# Changing a minibinder against an excisionase family protein

The target is an excisionase family DNA-binding protein from Actinomycetes, possibly a single domain of it. All structures here are computed, and every gain or loss in binding is a prediction rather than a measurement.

Target sequence: MTTYTAAIEVAKNDTLTTDQIDHIIDQLEDYHPSISTSPRGWLAARITLPGETLAQATKTAITLIEAAYGAPAITCEIMTETEADAREGWDTIPELISVSEAAELLGITRQAVTLRIQNHTLPATKIGNGWAIPRAALNLDN

Starting binder: MILLEIIIEFYEYVVYSDDGYDYQKLQMKRLLEKYEELMENNGDEEEREKVFRKLKNAYKDIREDFIYEIEKK

A model of the two together, with the target as the first chain:
């Protein structure tokens, strides 16, 4: 079983209300949906889904998106998530962990982790009031 | 650069620079807030992965539309 990412446009160019879009997102919840309108005005969705083969994943993705929008699919771009990430250069980006997780793995306090971040000795990205830390930056398995 | 940092910086750029993409901005804002909550509260790893996949998909959609608008002329 492999994870695929699919981008599909359907033959529908209506403007949907926020409630209608939220309903579609709920219908597709298990498939990590993003809802958009393509440059030519077609309603579109980007999802991820499991499949045994590319052909099976394609049929499933088209079925899901056609049912969600009530319109026939007119385009489909599909590939494995691994290939999609590689094309973006994301295949080298490490797993992200919290300050609490980093503290546990390093055997130090959360305050000590935060100090390392503030002193620029541990790379991290600020998100809200907290931090997302690349797990690889802890150098635990070297 | 961490992918999450790329996504956040791009989102902030679109919010600051562009009037369009109102629903996509809302979608991205909701996802970033959810991801922050999960990281802050040491939330379930599976749920963090789900939200991050949604973030990746939302980022691709806005970026592709943004690039298309720049290259259209």
């Amino acid at each position: 079983m492999t994870t695929y990412t699919a981008a599909i446009e359907v033959a529908k160019n209506d403007t949907l209300t926020t409630d209608q879009i939220d309903h579609i997102i709920d219908q597709l919840e298990d498939y990590h949906p993003s809802i958009s309108t393509s440059p030519r005005g077609w309603l579109a969705a980007r999802i991820t889904l499991p499949g045994e083969t590319l052909a099976q994943a394609t049929k499933t993705a088209i079925t899901l998106i056609e049912a969600a929008y009530g319109a026939p699919a007119i385009t489909c771009e599909i590939m494995t998530e691994t290939e999609a990430d590689a094309r973006e250069g994301w295949d080298t980006i490490p797993e992200l962990i919290s300050v609490s997780e980093a503290a546990e793995l390093l055997g130090i306090t959360r305050q000590a982790v935060t100090l390392r971040i503030q002193n620029h000795t541990l790379p991290a990205t600020k998100i809200g009031n907290g931090w997302a830390i690349p797990r690889a930056a802890l150098n635990l398995d070297n | 650069m961490i992918l999450l940092e790329i996504i956040i910086e791009f989102y902030e750029y679109v919010v600051y620079s562009d009037d369009g993409y109102d629903y996509q901005k809302l979608q991205m804002k909701r996802l970033l807030e959810k991801y922050e909550e999960l990281m802050e509260n040491n939330g379930d790893e599976e749920e963090r992965e789900k939200v991050f996949r949604k973030l990746k998909n939302a980022y691709k959609d806005i970026r592709e539309d943004f690039i298309y608008e720049i290259e259209k002329k």

The binder has 73 residues and three helices. The first helix lies near target Trp90, Leu96 and Thr125. The second reaches from target Ile21 to Ile127, and the third runs past target His32, Ser34 and Arg46, offering basic side chains to target Glu81, Asp85, Glu88 and Glu101. Each variant changes binder residues in the running best, initially this design, and is compared with it.

## What comes of methionine in place of Ile2 and Gln27, and valine in place of Arg48?

Result: Predicted affinity falls sharply. No reliable pose emerges, so only the old contacts offer clues. Valine cannot keep Arg48's salt bridge to target Glu101, and methionine is a poor substitute for Gln27's hydrogen bonds to target Ser34 and Ile35.

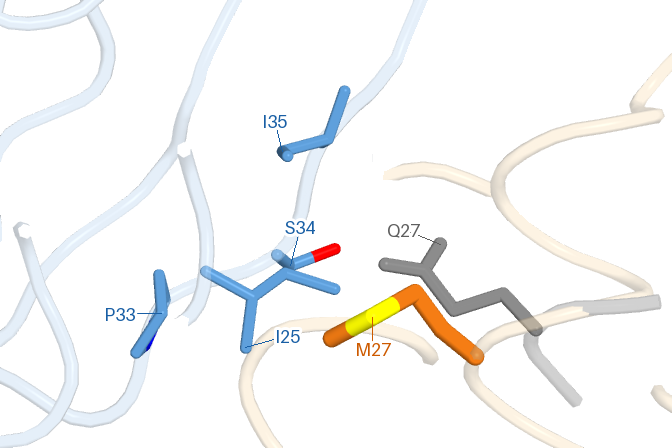
Methionine in place of Gln27 near target Ser34 and Ile35, with the old side chain gray, the new orange and target residues blue. Only one of the repeated predictions is pictured each time, with dashes for its possible hydrogen bonds; the text counts only contacts that most of the models share.

## How about serine in place of Ile2, valine in place of Ile8 and aspartate in place of Tyr21?

Result: Predicted affinity is essentially unchanged, and the starting design stays. Ser2 trades nonpolar contact with target Ala124 and Pro134 for a hydrogen bond to target Thr125. Positions 8 and 21 hardly engage the target either way.

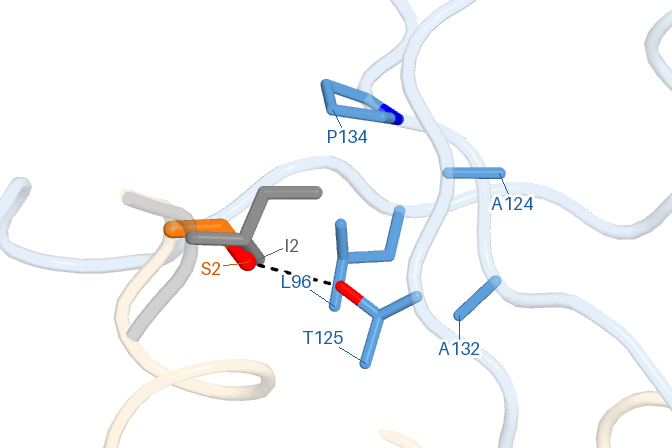
Serine in place of Ile2, with target Ala124, Thr125 and Pro134.

## What follows from isoleucine in place of Met39, lysine in place of Arg53 and arginine in place of Lys56?

Result: The variant is expected to be a weaker binder. Ile39 touches target Leu96 instead of Ala132, and the shorter Lys53 loses the salt bridge to target Glu81. Arg56 keeps both of its predecessor's salt bridges, so the other two changes seem likelier causes.

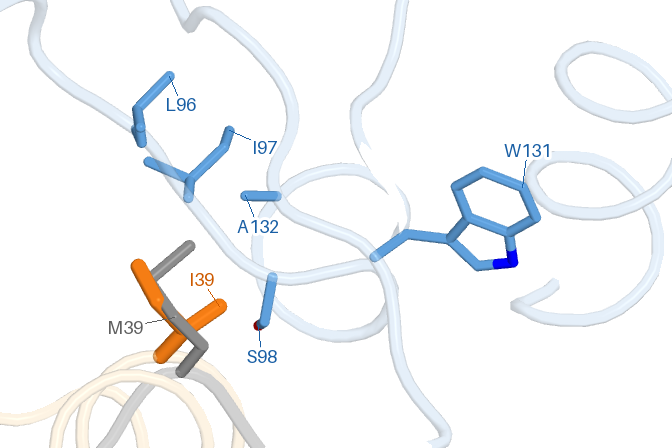
Isoleucine in place of Met39, with target Leu96, Ile97, Ser98 and Ala132.

## What about leucine in place of Ile2, serine in place of Glu36 and alanine in place of Glu40?

Result: The changes are computed to be neutral and are not kept. Leu2 still meets target Pro134, Ser36 hydrogen-bonds to the backbone of target Ile127 and Asn129, and position 40 remains peripheral.

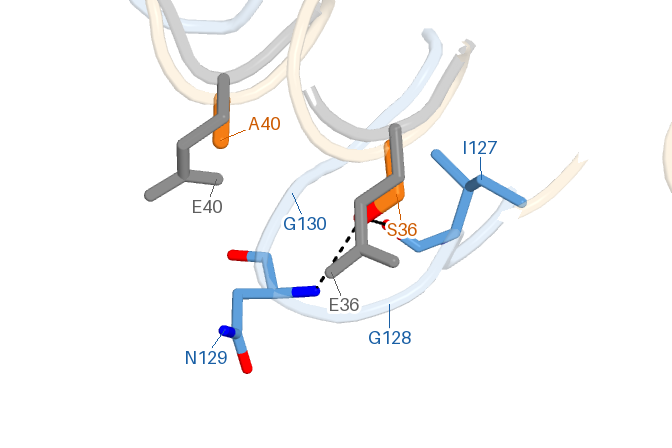
Serine and alanine in place of Glu36 and Glu40, along target Ile127 to Gly130.

## And asparagine in place of Leu3, arginine in place of Glu36 and leucine in place of Glu40?

Result: This combination is computed to be strongly unfavorable, with no dependable pose. Leu3 rests against target Trp90 and Ile93, a greasy surface that may suit asparagine poorly. Reversing the charge at position 36, beside target Ile127, could also contribute.

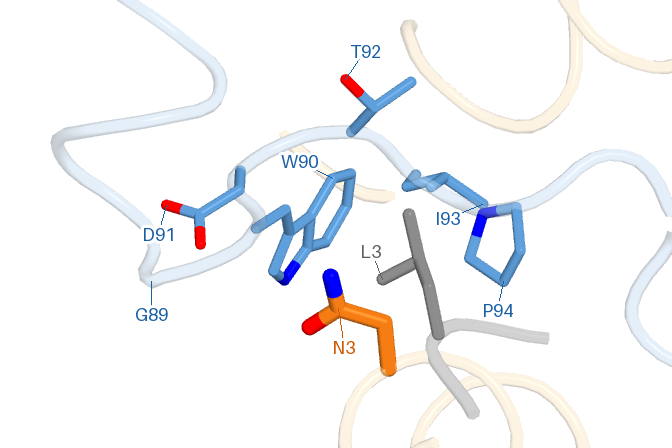
Asparagine in place of Leu3, near target Trp90 and Ile93.

## What happens with aspartate in place of Asn42, isoleucine in place of Glu45 and asparagine in place of Ala58?

Result: Predicted affinity rises, and this variant becomes the running best. Asp42 gains a hydrogen bond to target Ser98, despite sitting near the like-charged target Glu101. Ile45 removes a negative charge close to target Glu95. Asn58 hydrogen-bonds to target Ser34, which alanine only grazed, while the binder's Gln27 lets go of that serine. Any of the three changes could contribute.

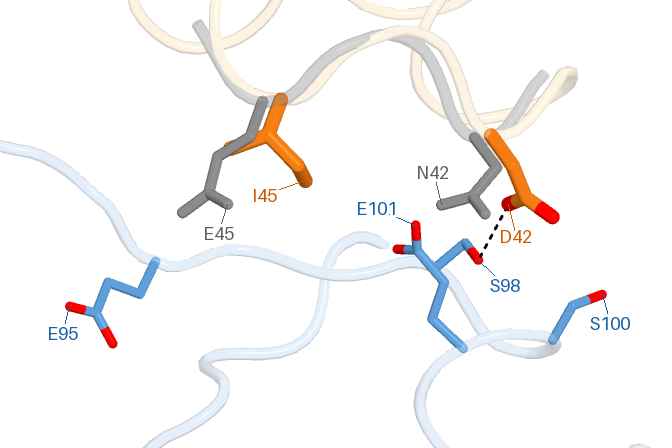
Aspartate and isoleucine in place of Asn42 and Glu45, with target Glu95, Ser98 and Glu101.

## What of lysine in place of Leu3, proline in place of Arg48 and leucine in place of Glu64?

Result: A much weaker binder is expected, and its placement is uncertain. The changes put a charge where leucine met target Trp90 and remove the partners for salt bridges with target Glu101 and Arg46. Proline may also disrupt the third helix.

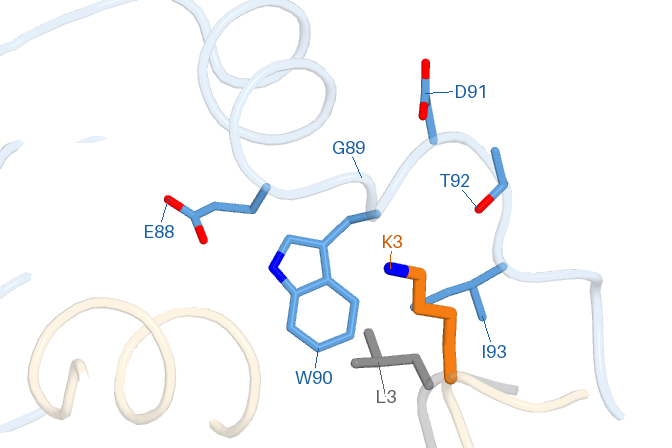
Lysine in place of Leu3, near target Trp90 and Ile93.

## How do leucine in place of Tyr21, glycine in place of Asn58 and glutamate in place of Asp61 fare?

Result: They are expected to reduce affinity greatly. Positions 58 and 61 both lose their hydrogen bonds to target Ser34, although Glu61 still pairs with target Arg46. Glycine may loosen the helix too. Position 21 stays clear of the target.

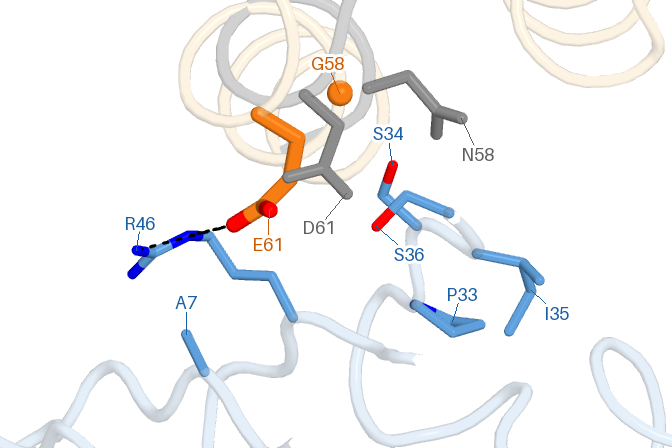
Glutamate and glycine in place of Asp61 and Asn58, with target Ser34, Ser36 and Arg46.

## What comes of alanine in place of Gln27, glutamate in place of Asp42 and glycine in place of Asn58?

Result: Predicted affinity drops steeply, and no convincing pose is found. Glycine again removes the side chain that bonds to target Ser34, and alanine shortens the one touching target Ile25. The longer Glu42 might fit target Ser98 less well.

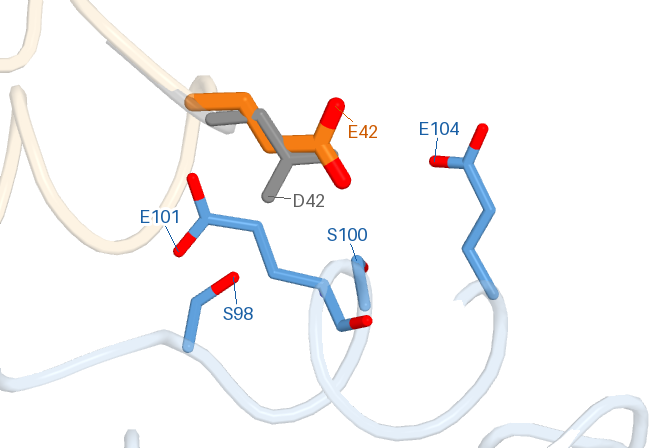
Glutamate in place of Asp42, near target Ser98 and Glu101.

## How about threonine in place of Gln24, methionine in place of Lys54 and phenylalanine in place of Asn58?

Result: The set is computed to be highly unfavorable. Phe58 touches target Ser34 but cannot hydrogen-bond to it. Met54 stays against target His32 while losing the salt bridge to target Glu29, and Thr24 gives up only a marginal contact. Farther along, the binder's Glu64 parts from target Arg46.

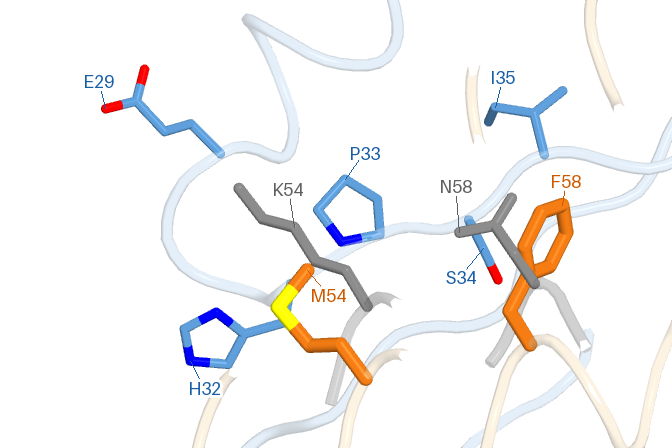
Phenylalanine and methionine in place of Asn58 and Lys54, with target Glu29, His32 and Ser34.

## What about lysine in place of Arg30, tryptophan in place of Glu36 and glutamine in place of Arg48?

Result: Predicted affinity falls a long way. Trp36 spreads across target Leu96, Ile97, Ile127 and Trp131, but the binder shifts, and its Leu4 loses target Leu96 and Thr125. Gln48 keeps neither arginine's salt bridge to target Glu101 nor its bond to the backbone of target Leu96. Lys30 makes no lasting contact. Extra contact at one position evidently need not help the whole.

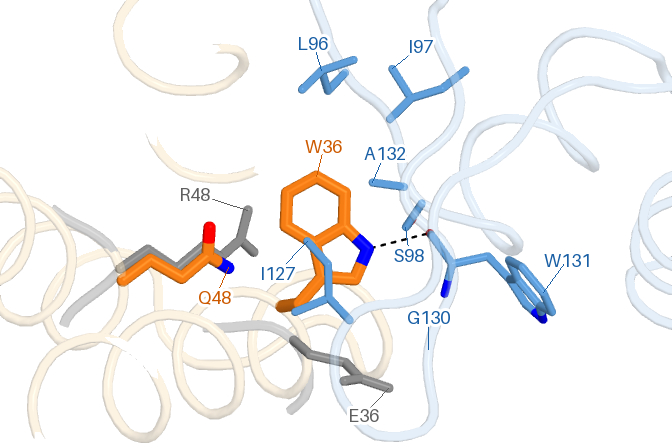
Tryptophan and glutamine in place of Glu36 and Arg48, near target Leu96, Ile127 and Trp131, with the old binder overlaid on the new pose.

## And tyrosine in place of Leu3 and Phe52, with isoleucine in place of Arg53?

Result: The variant is expected to be a far weaker binder, with no trustworthy pose. Isoleucine cannot reproduce Arg53's salt bridge to target Glu81. The tyrosines add bulk and hydroxyl groups near target Trp90 and Pro94, where they may not fit.

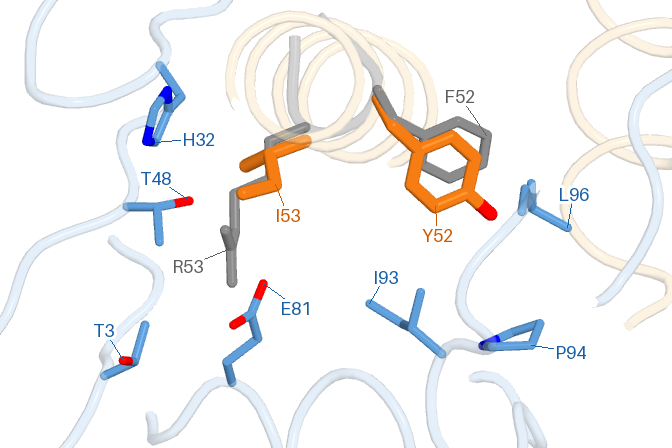
Isoleucine and tyrosine in place of Arg53 and Phe52, near target His32, Glu81 and Pro94.

## What follows from aspartate in place of Leu4, glutamate in place of Tyr35 and arginine in place of Lys60?

Result: These changes are expected to reduce affinity severely. Both new acids lose contact with target Leu96, plausibly because charges suit that nonpolar patch badly, and the binder moves. Arg60 gains salt bridges to target Glu81, Asp85 and Glu88, apparently without compensating.

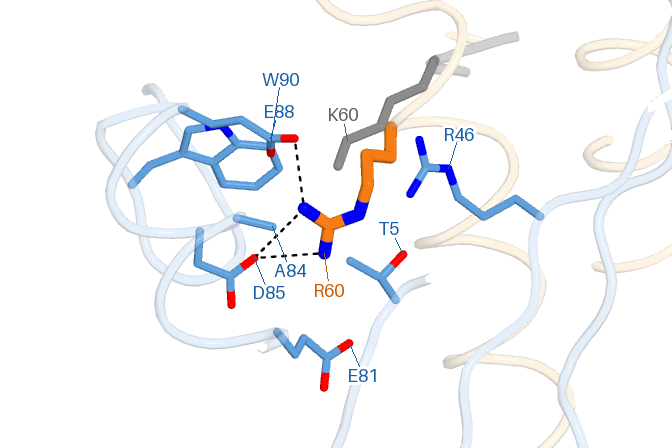
Arginine in place of Lys60, with target Arg46, Glu81, Asp85 and Glu88.

## What happens with alanine in place of Asp42, tyrosine in place of Ile45 and arginine in place of Tyr68?

Result: The computed effect is very unfavorable, and the pose is unresolved. Alanine cannot supply Asp42's hydrogen bond to target Ser98, and Tyr68's ring against target Pro39 is gone. Ile45 has little contact to lose.

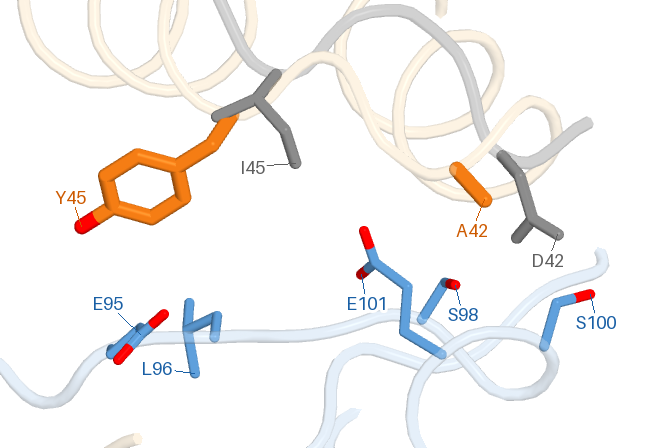
Alanine and tyrosine in place of Asp42 and Ile45, near target Glu95, Ser98 and Glu101.

## What of phenylalanine in place of Tyr23, serine in place of Asn58 and isoleucine in place of Lys60?

Result: Predicted affinity falls. The short Ser58 only brushes target Ser34, losing the hydrogen bond. Phe23 gives up a bond to target Asp22 and lies against target Ile21 and Ile35. Ile60 removes a positive charge beside target Arg46, but any benefit seems outweighed.

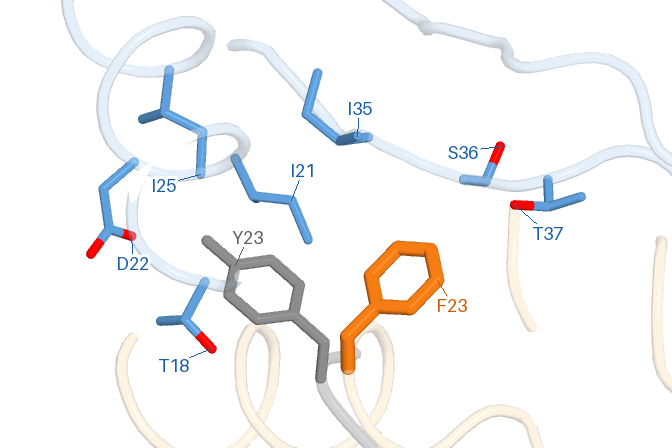
Phenylalanine in place of Tyr23, with target Ile21, Asp22 and Ile35.

## How do phenylalanine in place of Tyr23 and Tyr68, and proline in place of Arg48, fare?

Result: A far weaker binder is expected, and no pose is well supported. The phenylalanines remove only hydroxyl groups. Proline is the likelier cause, since it strips away arginine's links to target Leu96 and Glu101 and may bend the helix.

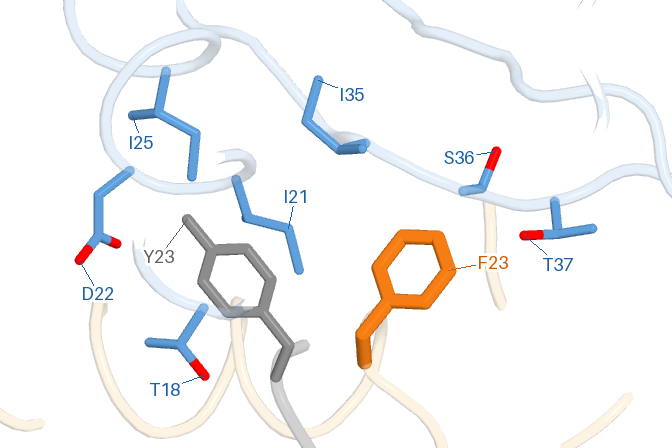
Phenylalanine in place of Tyr23, near target Ile21, Ile25 and Ile35.

## How about asparagine in place of Arg48, arginine in place of Lys50 and serine in place of Asn57?

Result: Predicted affinity plunges, leaving the pose in doubt. Asparagine lacks the charge to pair with target Glu101, and serine may be too short for Asn57's bond to the backbone of target His32. Arg50 keeps the charge of the lysine beside that histidine.

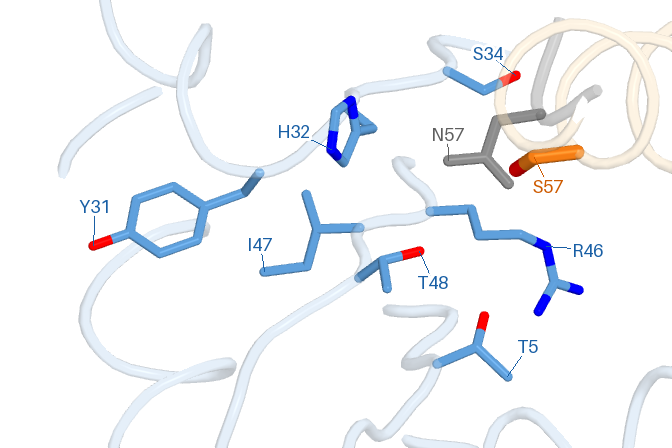
Serine in place of Asn57, near target His32 and Arg46.

## What comes of lysine in place of Glu5, glutamine in place of Asp42 and alanine in place of Arg48?

Result: The changes are expected to reduce affinity sharply, with no clear binding arrangement. They alter both residues facing target Ser98 and Glu101 and reverse a charge beside target Thr125. Losing Arg48 is again a suspect, though not an isolated one.

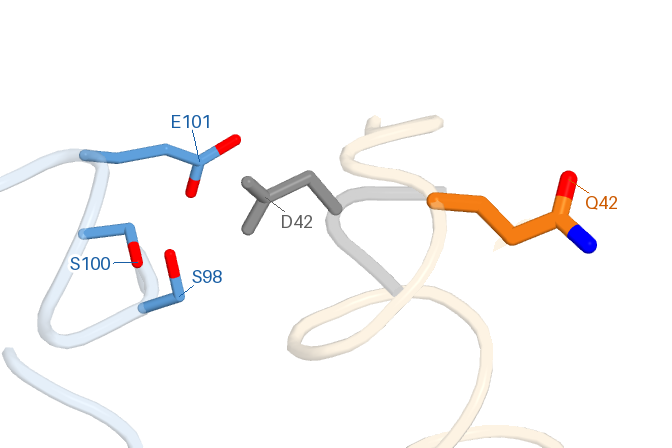
Glutamine in place of Asp42, near target Ser98 and Glu101, with the variant overlaid on the earlier pose.

## What about phenylalanine in place of Tyr23, alanine in place of Lys54 and arginine in place of Lys56?

Result: This variant is expected to be a stronger binder and becomes the running best. Phe23 sits against target Ile21 and Ile35. Arg56 keeps the salt bridges to target Glu81 and Asp85, trading a backbone bond to target Thr92 for contact with target Ile93. Ala54 loses the bridge to target Glu29 but still touches target His32. Nearby, the binder's Lys50 gains a bridge to target Asp30, and its Asn58 bonds to the backbone of target Pro33.

Phe23 and Arg56 also appear in variants predicted to be weaker, so the accompanying changes seem to matter, and no single one earns the credit.

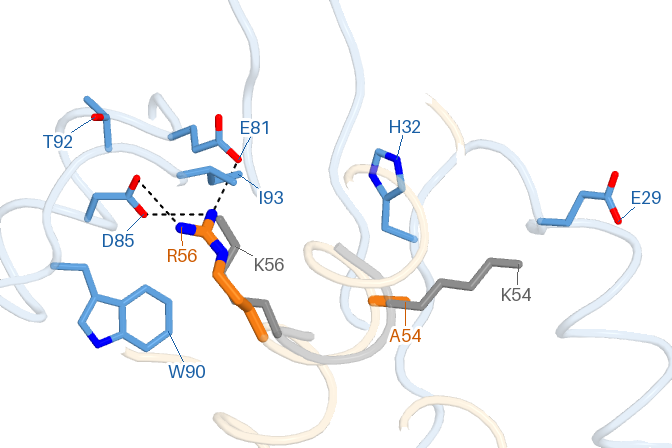
Arginine and alanine in place of Lys56 and Lys54, with target Glu29, His32, Glu81, Asp85 and Ile93.

## The overall best design

That last variant is the best overall. It carries Phe23, Asp42, Ile45, Ala54, Arg56 and Asn58, has a confidently modelled interface, and is expected to be a much stronger binder than the start.

Final sequence: MILLEIIIEFYEYVVYSDDGYDFQKLQMKRLLEKYEELMENDGDIEEREKVFRALRNNYKDIREDFIYEIEKK

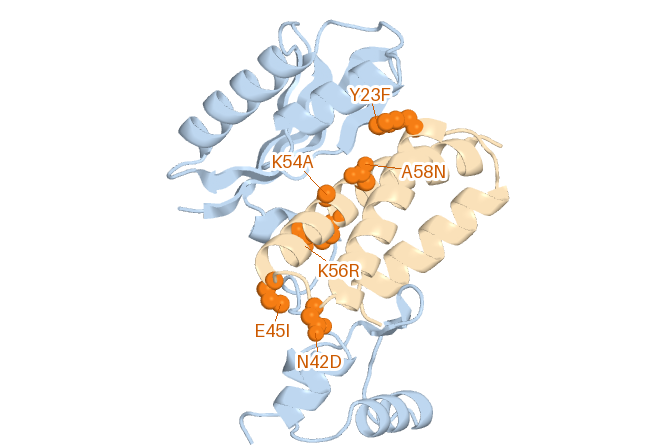
The final complex, with the target pale blue, the binder pale orange and the changed side chains as orange spheres.

## What this target wants from a binder

Since the changes come in groups, these preferences are inferences. The predictions favor nonpolar side chains at binder positions 3, 4, 23 and 39: leucines against target Trp90 and Leu96, an aromatic ring against target Ile21 and Ile35, and methionine against target Ile97 and Ala132.

They also favor arginines at binder positions 48, 53 and 56, facing target Glu101, Glu81 and Asp85, although lysine makes the same bridges at 56. Short polar side chains supply the hydrogen bonds: Asp42 to target Ser98, Asn57 to the backbone of target His32, and Asn58 and Asp61 to target Ser34, with Asp61 also pairing with target Arg46. Binder positions 2, 8, 21 and 40 appear more tolerant.

The predictions argue against replacing the binder's Leu3, Asp42, Arg48 or Asn58, since every variant that does so is computed to be weaker. They also discourage acids facing target Leu96, proline or glycine within the third helix, and added bulk that comes with a shift away from established contacts.